Side-chain changes in a helical minibinder against CsoR

The surface that this binder covers on CsoR, the copper-sensing transcriptional repressor of Bacillota, is formed by neighbouring helices. Leucine, isoleucine and valine side chains run along them, interspersed with charged and polar residues. The binder, a 73-residue miniprotein, lays two helices along this surface.

The target sequence is: MSEKEALINRLRRIEGQIKGLQKMVEEEKYCSDILMQVSAVRSAVNNVGKLVLEEHLRKCIDLPQDEEERERAIKELTELIAKYSN

The starting design is: MSEKEKKRKKRIKRIIIILFLFQKLNKLIDKLIAVLFNNNDDDDDGDDDIEEEIEELIEEIIEVLEELTKLLQ

Folding the sequences together gives this model.
Amino acid sequence: MSEKEALINRLRRIEGQIKGLQKMVEEEKYCSDILMQVSAVRSAVNNVGKLVLEEHLRKCIDLPQDEEERERAIKELTELIAKYSN
Amino acid sequence: MSEKEKKRKKRIKRIIIILFLFQKLNKLIDKLIAVLFNNNDDDDDGDDDIEEEIEELIEEIIEVLEELTKLLQ
Repeated sequence: MSEKEALINRLRRIEGQIKGLQKMVEEEKYCSDILMQVSAVRSAVNNVGKLVLEEHLRKCIDLPQDEEERERAIKELTELIAKYSN
Repeated sequence: MSEKEKKRKKRIKRIIIILFLFQKLNKLIDKLIAVLFNNNDDDDDGDDDIEEEIEELIEEIIEVLEELTKLLQ
């Protein structure tokens, strides 16, 4: 399974978890039960976000042989990381 | 601008959008957690309004997830 397909499958699993939360709200489950599932979703989302970032950082290292283009790409990616961390 | 540089900028713009959507997703999840904590304190003041806010947040989260899935395909 490719890394792309693995990431898509993780996102679809998260979507299923969220649709399950929607059912819990409709069934008037306790907020504490819903909170536990939301916590699991939060962890899963953070893990996928980290995997996506790691994948793109590796591709940034394999960027163009031209040093000027590589430095520019690294700078732009660094700015993205700063925005993502806030 | 060379064709190689155009492809690189397009790839970077795509990455920016994906990371922005993950940030939006995290903010929506944080709001959902905060709303659920308020309701969990048993200080129940307008149950229907809180449930509607929860459902709206869930729908927004689903929309962001669908956008992310499209961009990764």

All structures and effects on binding described here come from computation, with none measured experimentally. Each mutant is built on the best design so far, called the incumbent, and is compared with it.

The first mutant combines Leu19→Phe, Phe22→Leu, Glu66→Tyr and Leu72→Phe, and is expected to leave binding about where it was. The binder's Phe72 keeps the target's Ile8 and Leu11 and adds Leu7 and Val52, while the ring at position 19 spreads from the target's Leu53 to Gly49, Val52, Leu80 and Tyr84. Position 22, however, trades the target patch from Val45 to Val52 for Tyr84, and the new tyrosine finds no steady partner. Gains and losses may cancel, and the starting design remains the incumbent.

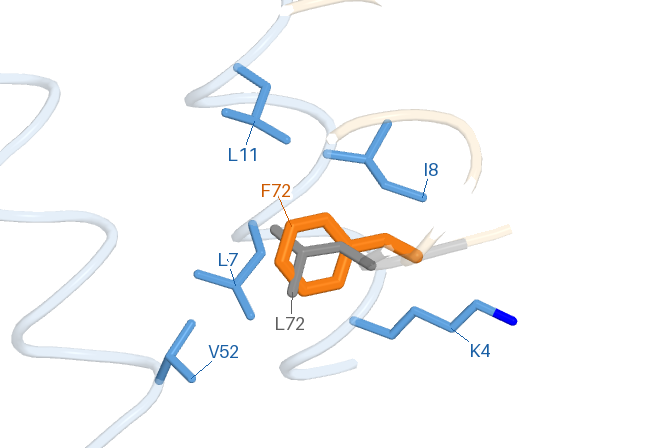
Leu72→Phe, with the old side chain in gray, the new one in orange, and target residues including Leu7, Ile8, Leu11 and Val52 in blue. The close-ups each come from a single predicted structure, whose polar contacts are dashed; the text follows the consensus of the predictions, so the two can differ.

Glu5→His, Ile18→Phe, Leu36→Glu and Leu65→Ser together are expected to hurt binding severely. The binder can no longer be placed reliably, so there are no new contacts to interpret. In the incumbent, Leu36 rests against the target's Cys31, Ile34 and Leu35, and Leu65 against its Ile14 and Glu15. Putting a charge and a small polar group at these sites plausibly removes hydrophobic support from both binder helices.

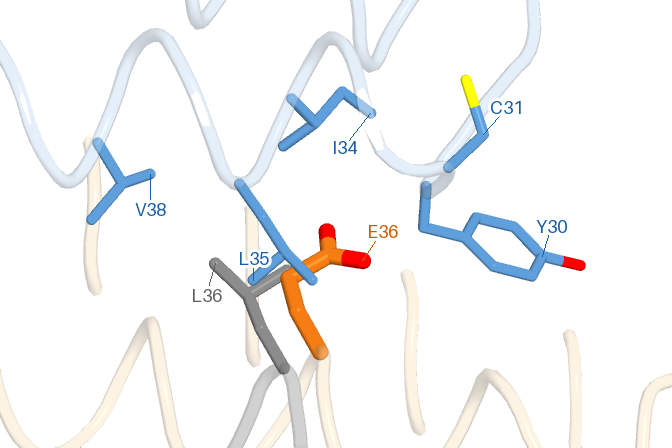
Leu36→Glu, shown with the target's Cys31, Ile34, Leu35 and Val38.

The pair Glu66→Arg and Leu68→Tyr is expected to hurt. Arginine turns a like-charge approach to the target's Glu15 into a salt bridge, but brings its own charge near the target's Lys19. Tyrosine meets the target's Leu11, which leucine only grazed. Elsewhere, the binder's Phe22 loses the target's Val48 and Val52 and picks up Asn46, so a shift in the interface may outweigh the local gains.

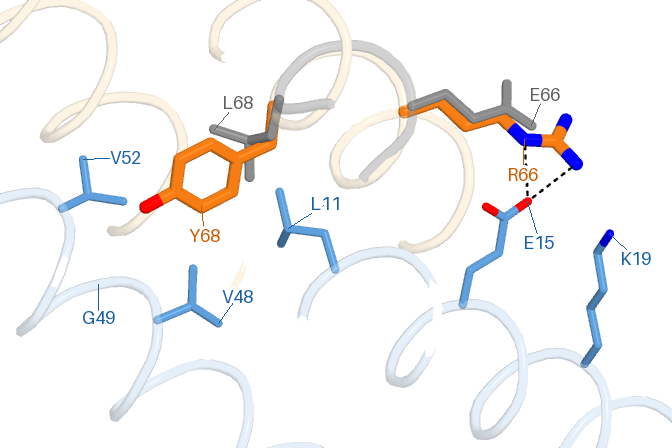
Glu66→Arg and Leu68→Tyr, with the target's Leu11, Glu15 and Lys19.

A mutant carrying Ser2→Arg, Ile29→Phe, Leu36→Lys and Leu65→His is also expected to hurt. Lysine retains the target's Cys31 but gives up Ile34 and Leu35, and phenylalanine exchanges the target's Val45 for Val41. Histidine gains contacts, including a hydrogen bond to the backbone of the target's Leu11, although it puts a polar ring among aliphatic groups. Position 2 has no lasting contact in either form. Poorer hydrophobic matching is a likely cause, but it cannot be assigned to one change.

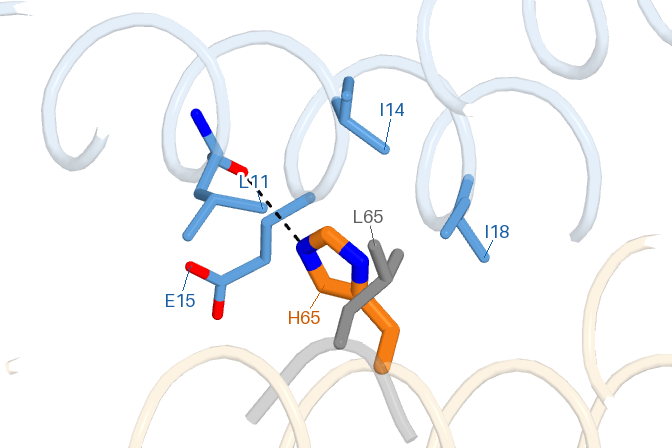
Leu65→His among the target's Leu11, Ile14, Glu15 and Ile18.

Phe22→Ile with Ile58→Leu is expected to help greatly. At position 58, isoleucine lay against the target's Gln22, whereas leucine, which branches farther from the backbone, also reaches Ile18 and Leu21. At position 22, the smaller side chain keeps the target's Val48 and Gly49 and releases Val45 and Val52. The binder's Leu19 takes up that contact with Val52, its Ile12 meets the target's His56, and its Asn26 hydrogen bonds to the target's Asn46. The helices may seat better without the ring, though the share of each change is unknown. Both are carried forward in the new incumbent.

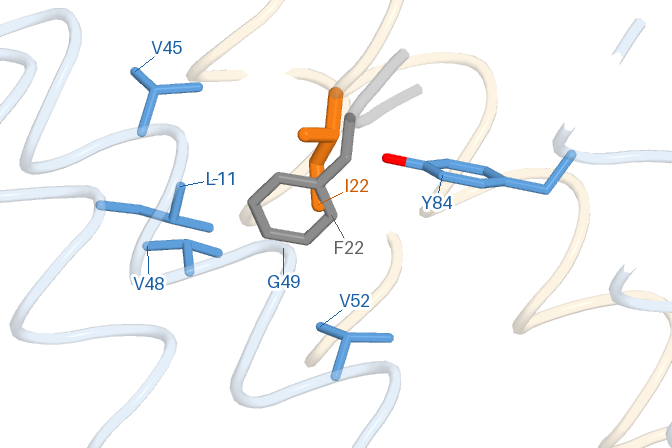
Phe22→Ile, with the target's Val45, Val48, Gly49 and Val52.

Introducing Ile16→Trp, Asp30→Tyr, Thr69→Trp and Leu72→Tyr is expected to hurt by a wide margin. The binder's Tyr30 still touches the target's Arg42 but cannot replace the aspartate's salt bridge. Its Trp16 stays on the target's Leu80, and the rings at positions 69 and 72 engage more of the target between Lys4 and Glu15. Yet the recently gained contacts of the binder's Ile12 and Asn26 disappear, suggesting that the added bulk disturbs the fit.

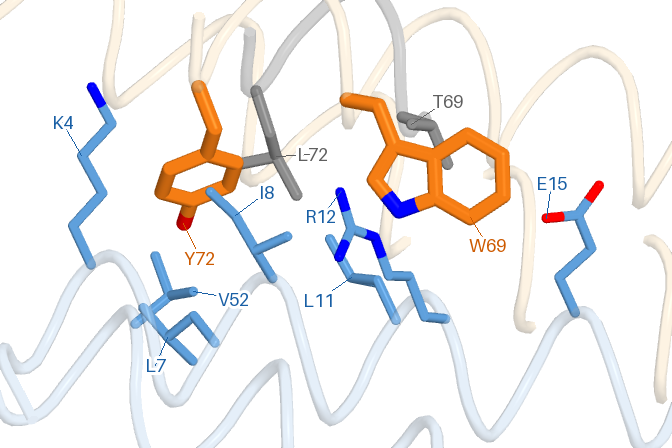
Leu72→Tyr and Thr69→Trp beside the target's Lys4, Leu7, Ile8, Leu11, Arg12 and Glu15.

With Ile62→Met and Leu68→Phe, no appreciable difference is expected. Methionine extends beyond the target's Ile18 to Glu15 and Lys19, and phenylalanine adds the target's Val48 to an existing contact with Leu11. The binder's Leu19 meanwhile parts from the target's Val52. The longer reach brings no predicted advantage, and neither change is kept.

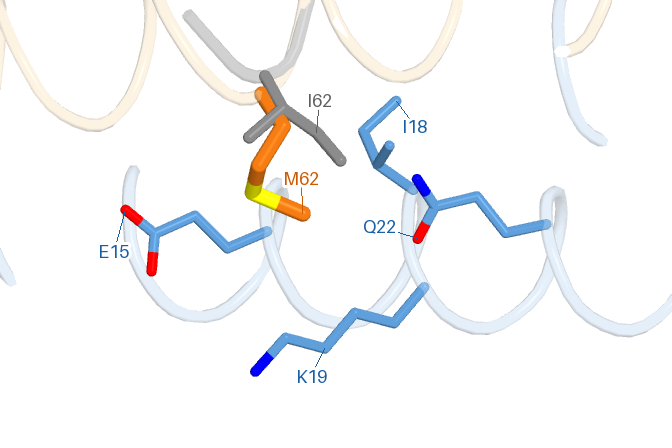
Ile62→Met, with the target's Glu15, Ile18, Lys19 and Gln22.

The combination of Ile22→Met, Phe37→Glu, Leu58→Met and Ile62→Met is expected to hurt. Position 58 loses the target's Ile18 and gains Val25, position 22 exchanges the target's Gly49 for Val45, and the hydrogen bond to its Asn46 is lost. Glutamate sets a charge against the target's Leu35, which phenylalanine only brushed. The binder's Met62 repeats the contacts it made in the previous, neutral mutant, so the other changes are the likelier causes.

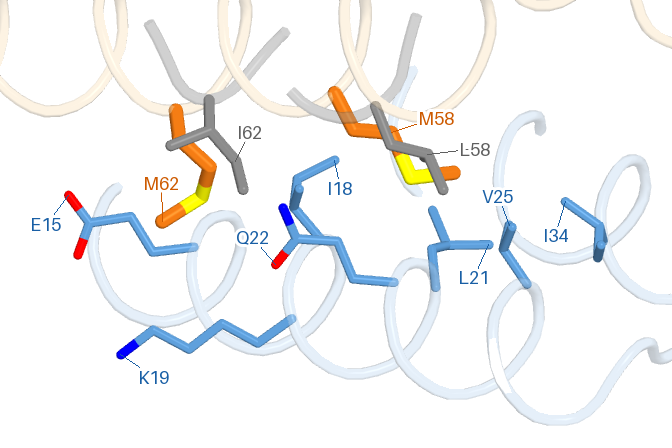
Leu58→Met and Ile62→Met along the target's Ile18, Lys19, Leu21, Gln22 and Val25.

Ile12→Gln, Leu36→Thr, Asn40→Ala and Leu65→Ile are expected neither to help nor to hurt as a set. Glutamine preserves the contact with the target's His56, and threonine those with its Cys31, Ile34 and Leu35. Alanine settles against that cysteine, while isoleucine holds the target's Ile14 and Glu15 and adds Leu11. Position 36 thus appears to tolerate a smaller, uncharged residue. The incumbent stands.

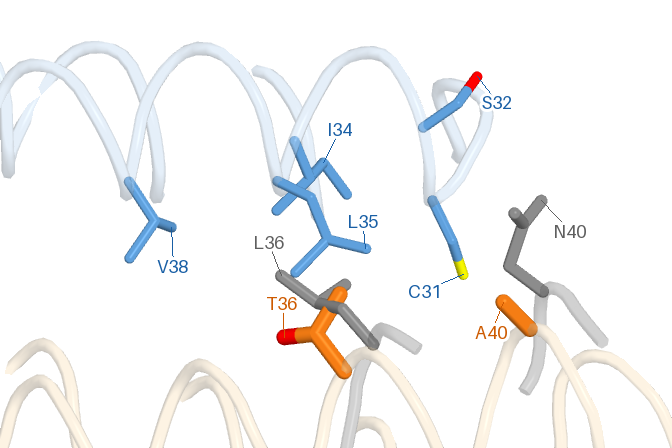
Leu36→Thr and Asn40→Ala near the target's Cys31, Ser32, Ile34 and Leu35.

For Glu5→Gln, Leu36→Phe, Asn39→His and Leu68→Met, the expected effect is again negligible. Phenylalanine covers the same target residues as the leucine it replaces, and methionine remains on the target's Leu11. Position 5 loses a salt bridge to the target's Arg72, and position 39 leaves its Cys31. Those interactions may be dispensable, or offset by gains such as a hydrogen bond from the binder's Asn26 to the target's Arg42.

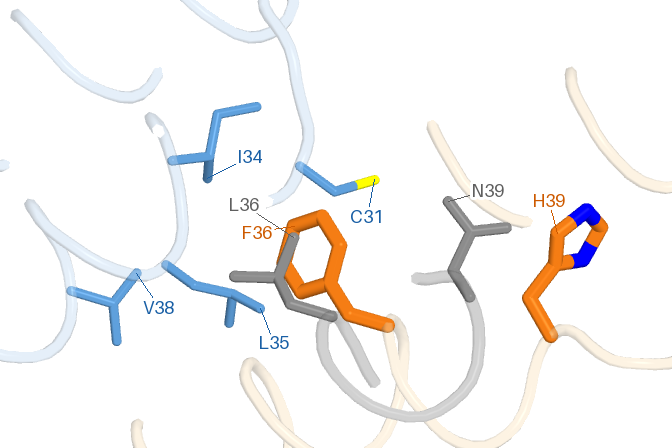
Leu36→Phe and Asn39→His, with the target's Cys31, Ile34, Leu35 and Val38.

Pairing Ile29→Lys with Phe37→Leu is expected to hurt badly. Position 37 makes only glancing contact with the target's Leu35 before and after, which points to position 29. There, isoleucine lay against the target's Arg42 and Val45. Lysine loses the valine and brings a positive charge close to the arginine, so repulsion and lost hydrophobic contact probably act together.

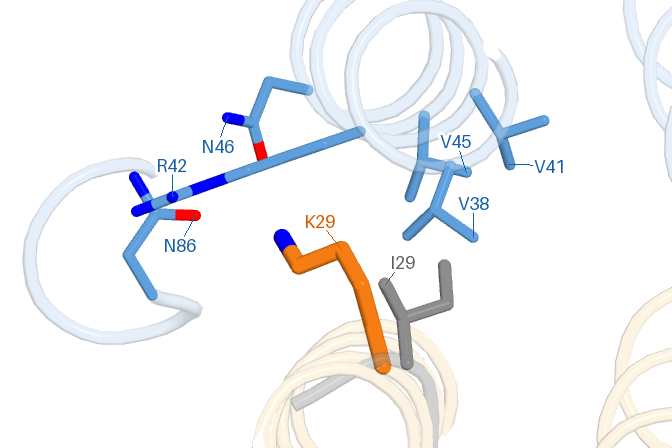
Ile29→Lys, with the target's Val38, Val41, Arg42 and Val45.

The mutant with Arg8→Met and Ile15→Phe is expected to bind much like the incumbent. The ring keeps the target's His56 and exchanges Leu80 for Val52, Leu53 and Leu77. Methionine forfeits a salt bridge to the target's Glu76, and the binder's Ile12, Leu19 and Ile22 give up some contact. These losses may mask a benefit from the ring, and the pair is not retained.

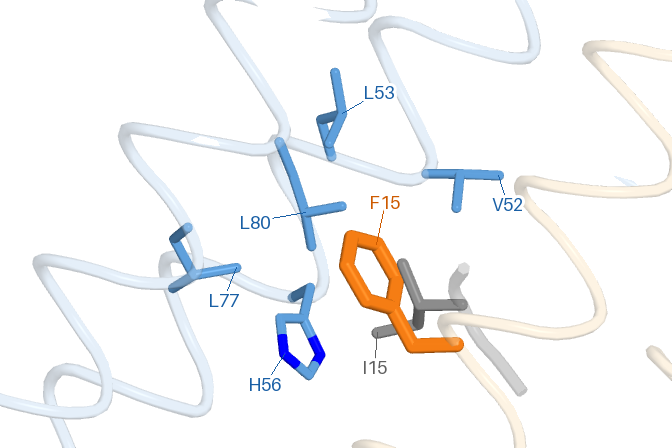
Ile15→Phe among the target's Val52, Leu53, His56, Leu77 and Leu80.

Taken together, Ile15→Phe, Leu19→Met, Thr69→Ile and Leu72→Ile are expected to help. This time the binder's Phe15 gains the target's Val52 and Leu53 while keeping both His56 and Leu80. Methionine withdraws from that Leu80 but stays with Val52 and Tyr84, and its flexibility may make room for the ring. On the second helix, Ile69 sits against the target's Leu11 and Arg12, which threonine scarcely reached, and position 72 keeps the target's Ile8 but loses Leu7. No single change can claim the improvement, and all four pass into the new incumbent.

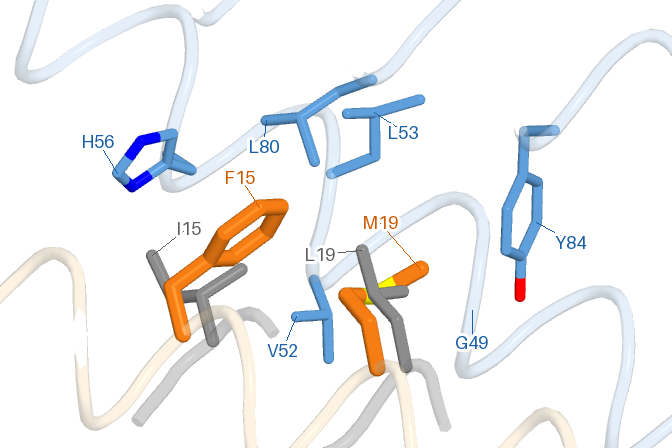
Ile15→Phe and Leu19→Met, with the target's Val52, Leu53, His56, Leu80 and Tyr84.

Ile33→Val and Leu65→Ile are expected to make little difference. Position 33 moves from the target's Val38 to Leu35, and position 65 again adds the target's Leu11 to Ile14 and Glu15. Both sites remain aliphatic, which probably explains the tolerance, and the incumbent is unchanged.

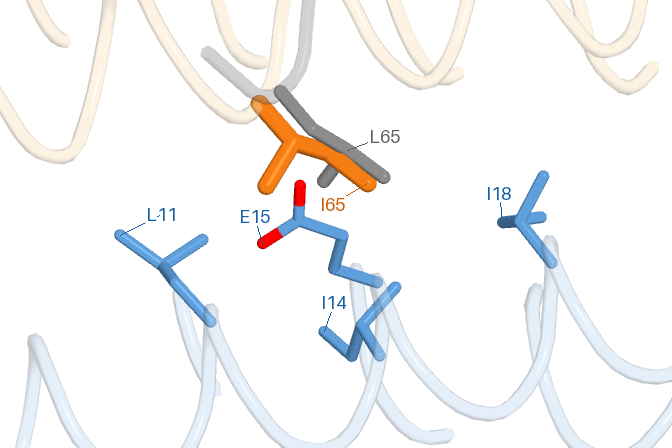
Leu65→Ile beside the target's Leu11, Ile14, Glu15 and Ile18.

When Arg8→Glu, Asp30→Glu, Asp43→Glu and Glu66→Met are combined, expected binding holds roughly level. The binder's Glu30 preserves the salt bridge to the target's Arg42, and loop position 43 still has no stable partner. Position 8 loses its salt bridge to the target's Glu76, while methionine removes a like charge from beside the target's Glu15. These effects may be small or may balance, and the changes are not adopted.

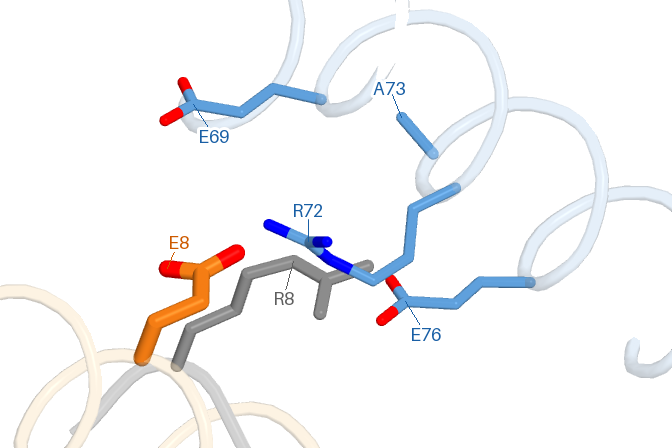
Arg8→Glu, shown with the target's Glu69, Arg72, Ala73 and Glu76.

The set Arg8→His, Phe15→Leu, Phe37→Tyr and Leu65→Phe is expected to hurt. Leucine at position 15 keeps the target's His56 but loses Val52, Leu53 and Leu80. Histidine trades the salt bridge for contact with the target's Leu63, and tyrosine only skims its Leu35. The binder's Phe65 reaches the target's Leu11, Ile18 and Val45, while its Leu58 loses Ile18. An underfilled site at position 15 and crowding around position 65 are both plausible explanations.

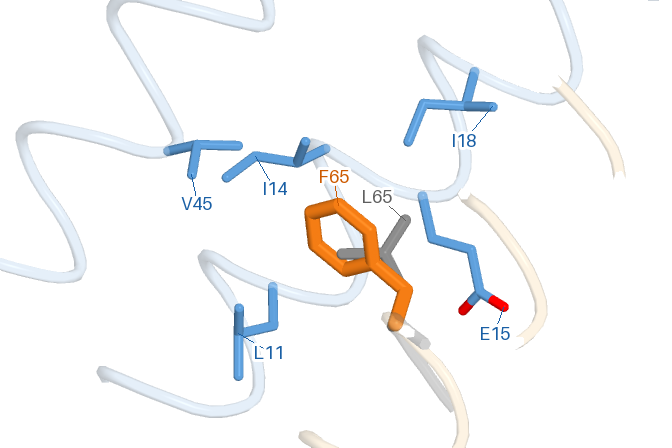
Leu65→Phe among the target's Leu11, Ile14, Ile18 and Val45.

The best design therefore carries Ile15→Phe, Leu19→Met, Phe22→Ile, Ile58→Leu, Thr69→Ile and Leu72→Ile. Its interface is modelled with confidence, and it is predicted to bind far better than the starting design.

Its sequence is: MSEKEKKRKKRIKRFIIIMFLIQKLNKLIDKLIAVLFNNNDDDDDGDDDIEEEIEELLEEIIEVLEELIKLIQ

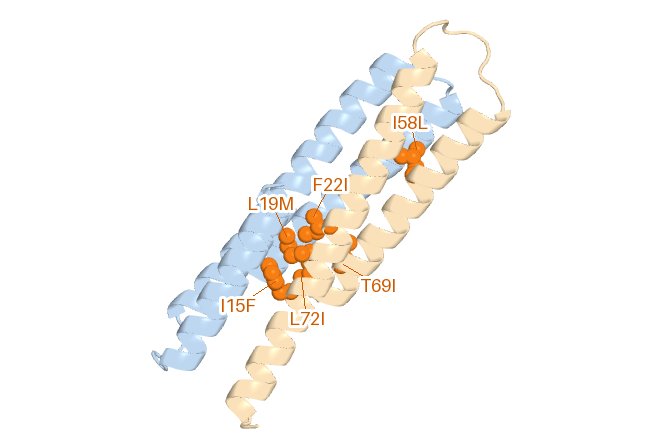
The whole final complex, with the target in pale blue, the binder in pale orange, and side chains that differ from the start as orange spheres.

The predictions favor a largely hydrophobic face with side chains matched in size to each site. On the binder's first helix, Phe15 and Met19 together cover the target patch around Val52, Leu80 and Tyr84, and a compact isoleucine at position 22 faces the target's Gly49. Isoleucine at position 29 and an acid at 30 suit the target's Val45 and Arg42, and position 36 accepts uncharged residues of varied size. On the second helix, the predictions favor leucine at 58, leucine or isoleucine at 65, and isoleucines at 69 and 72, tracking the target from Gln22 back to Ile8.

Because the changes come in groups, these preferences remain inferences. The mutants predicted to bind less well warn chiefly against a positive charge at binder position 29, either charge at 36, polar or aromatic residues at 65, and bulky aromatics introduced together at 16, 30, 69 and 72. Additional contacts alone do not ensure a predicted gain, and are best weighed against what the rest of the interface gives up.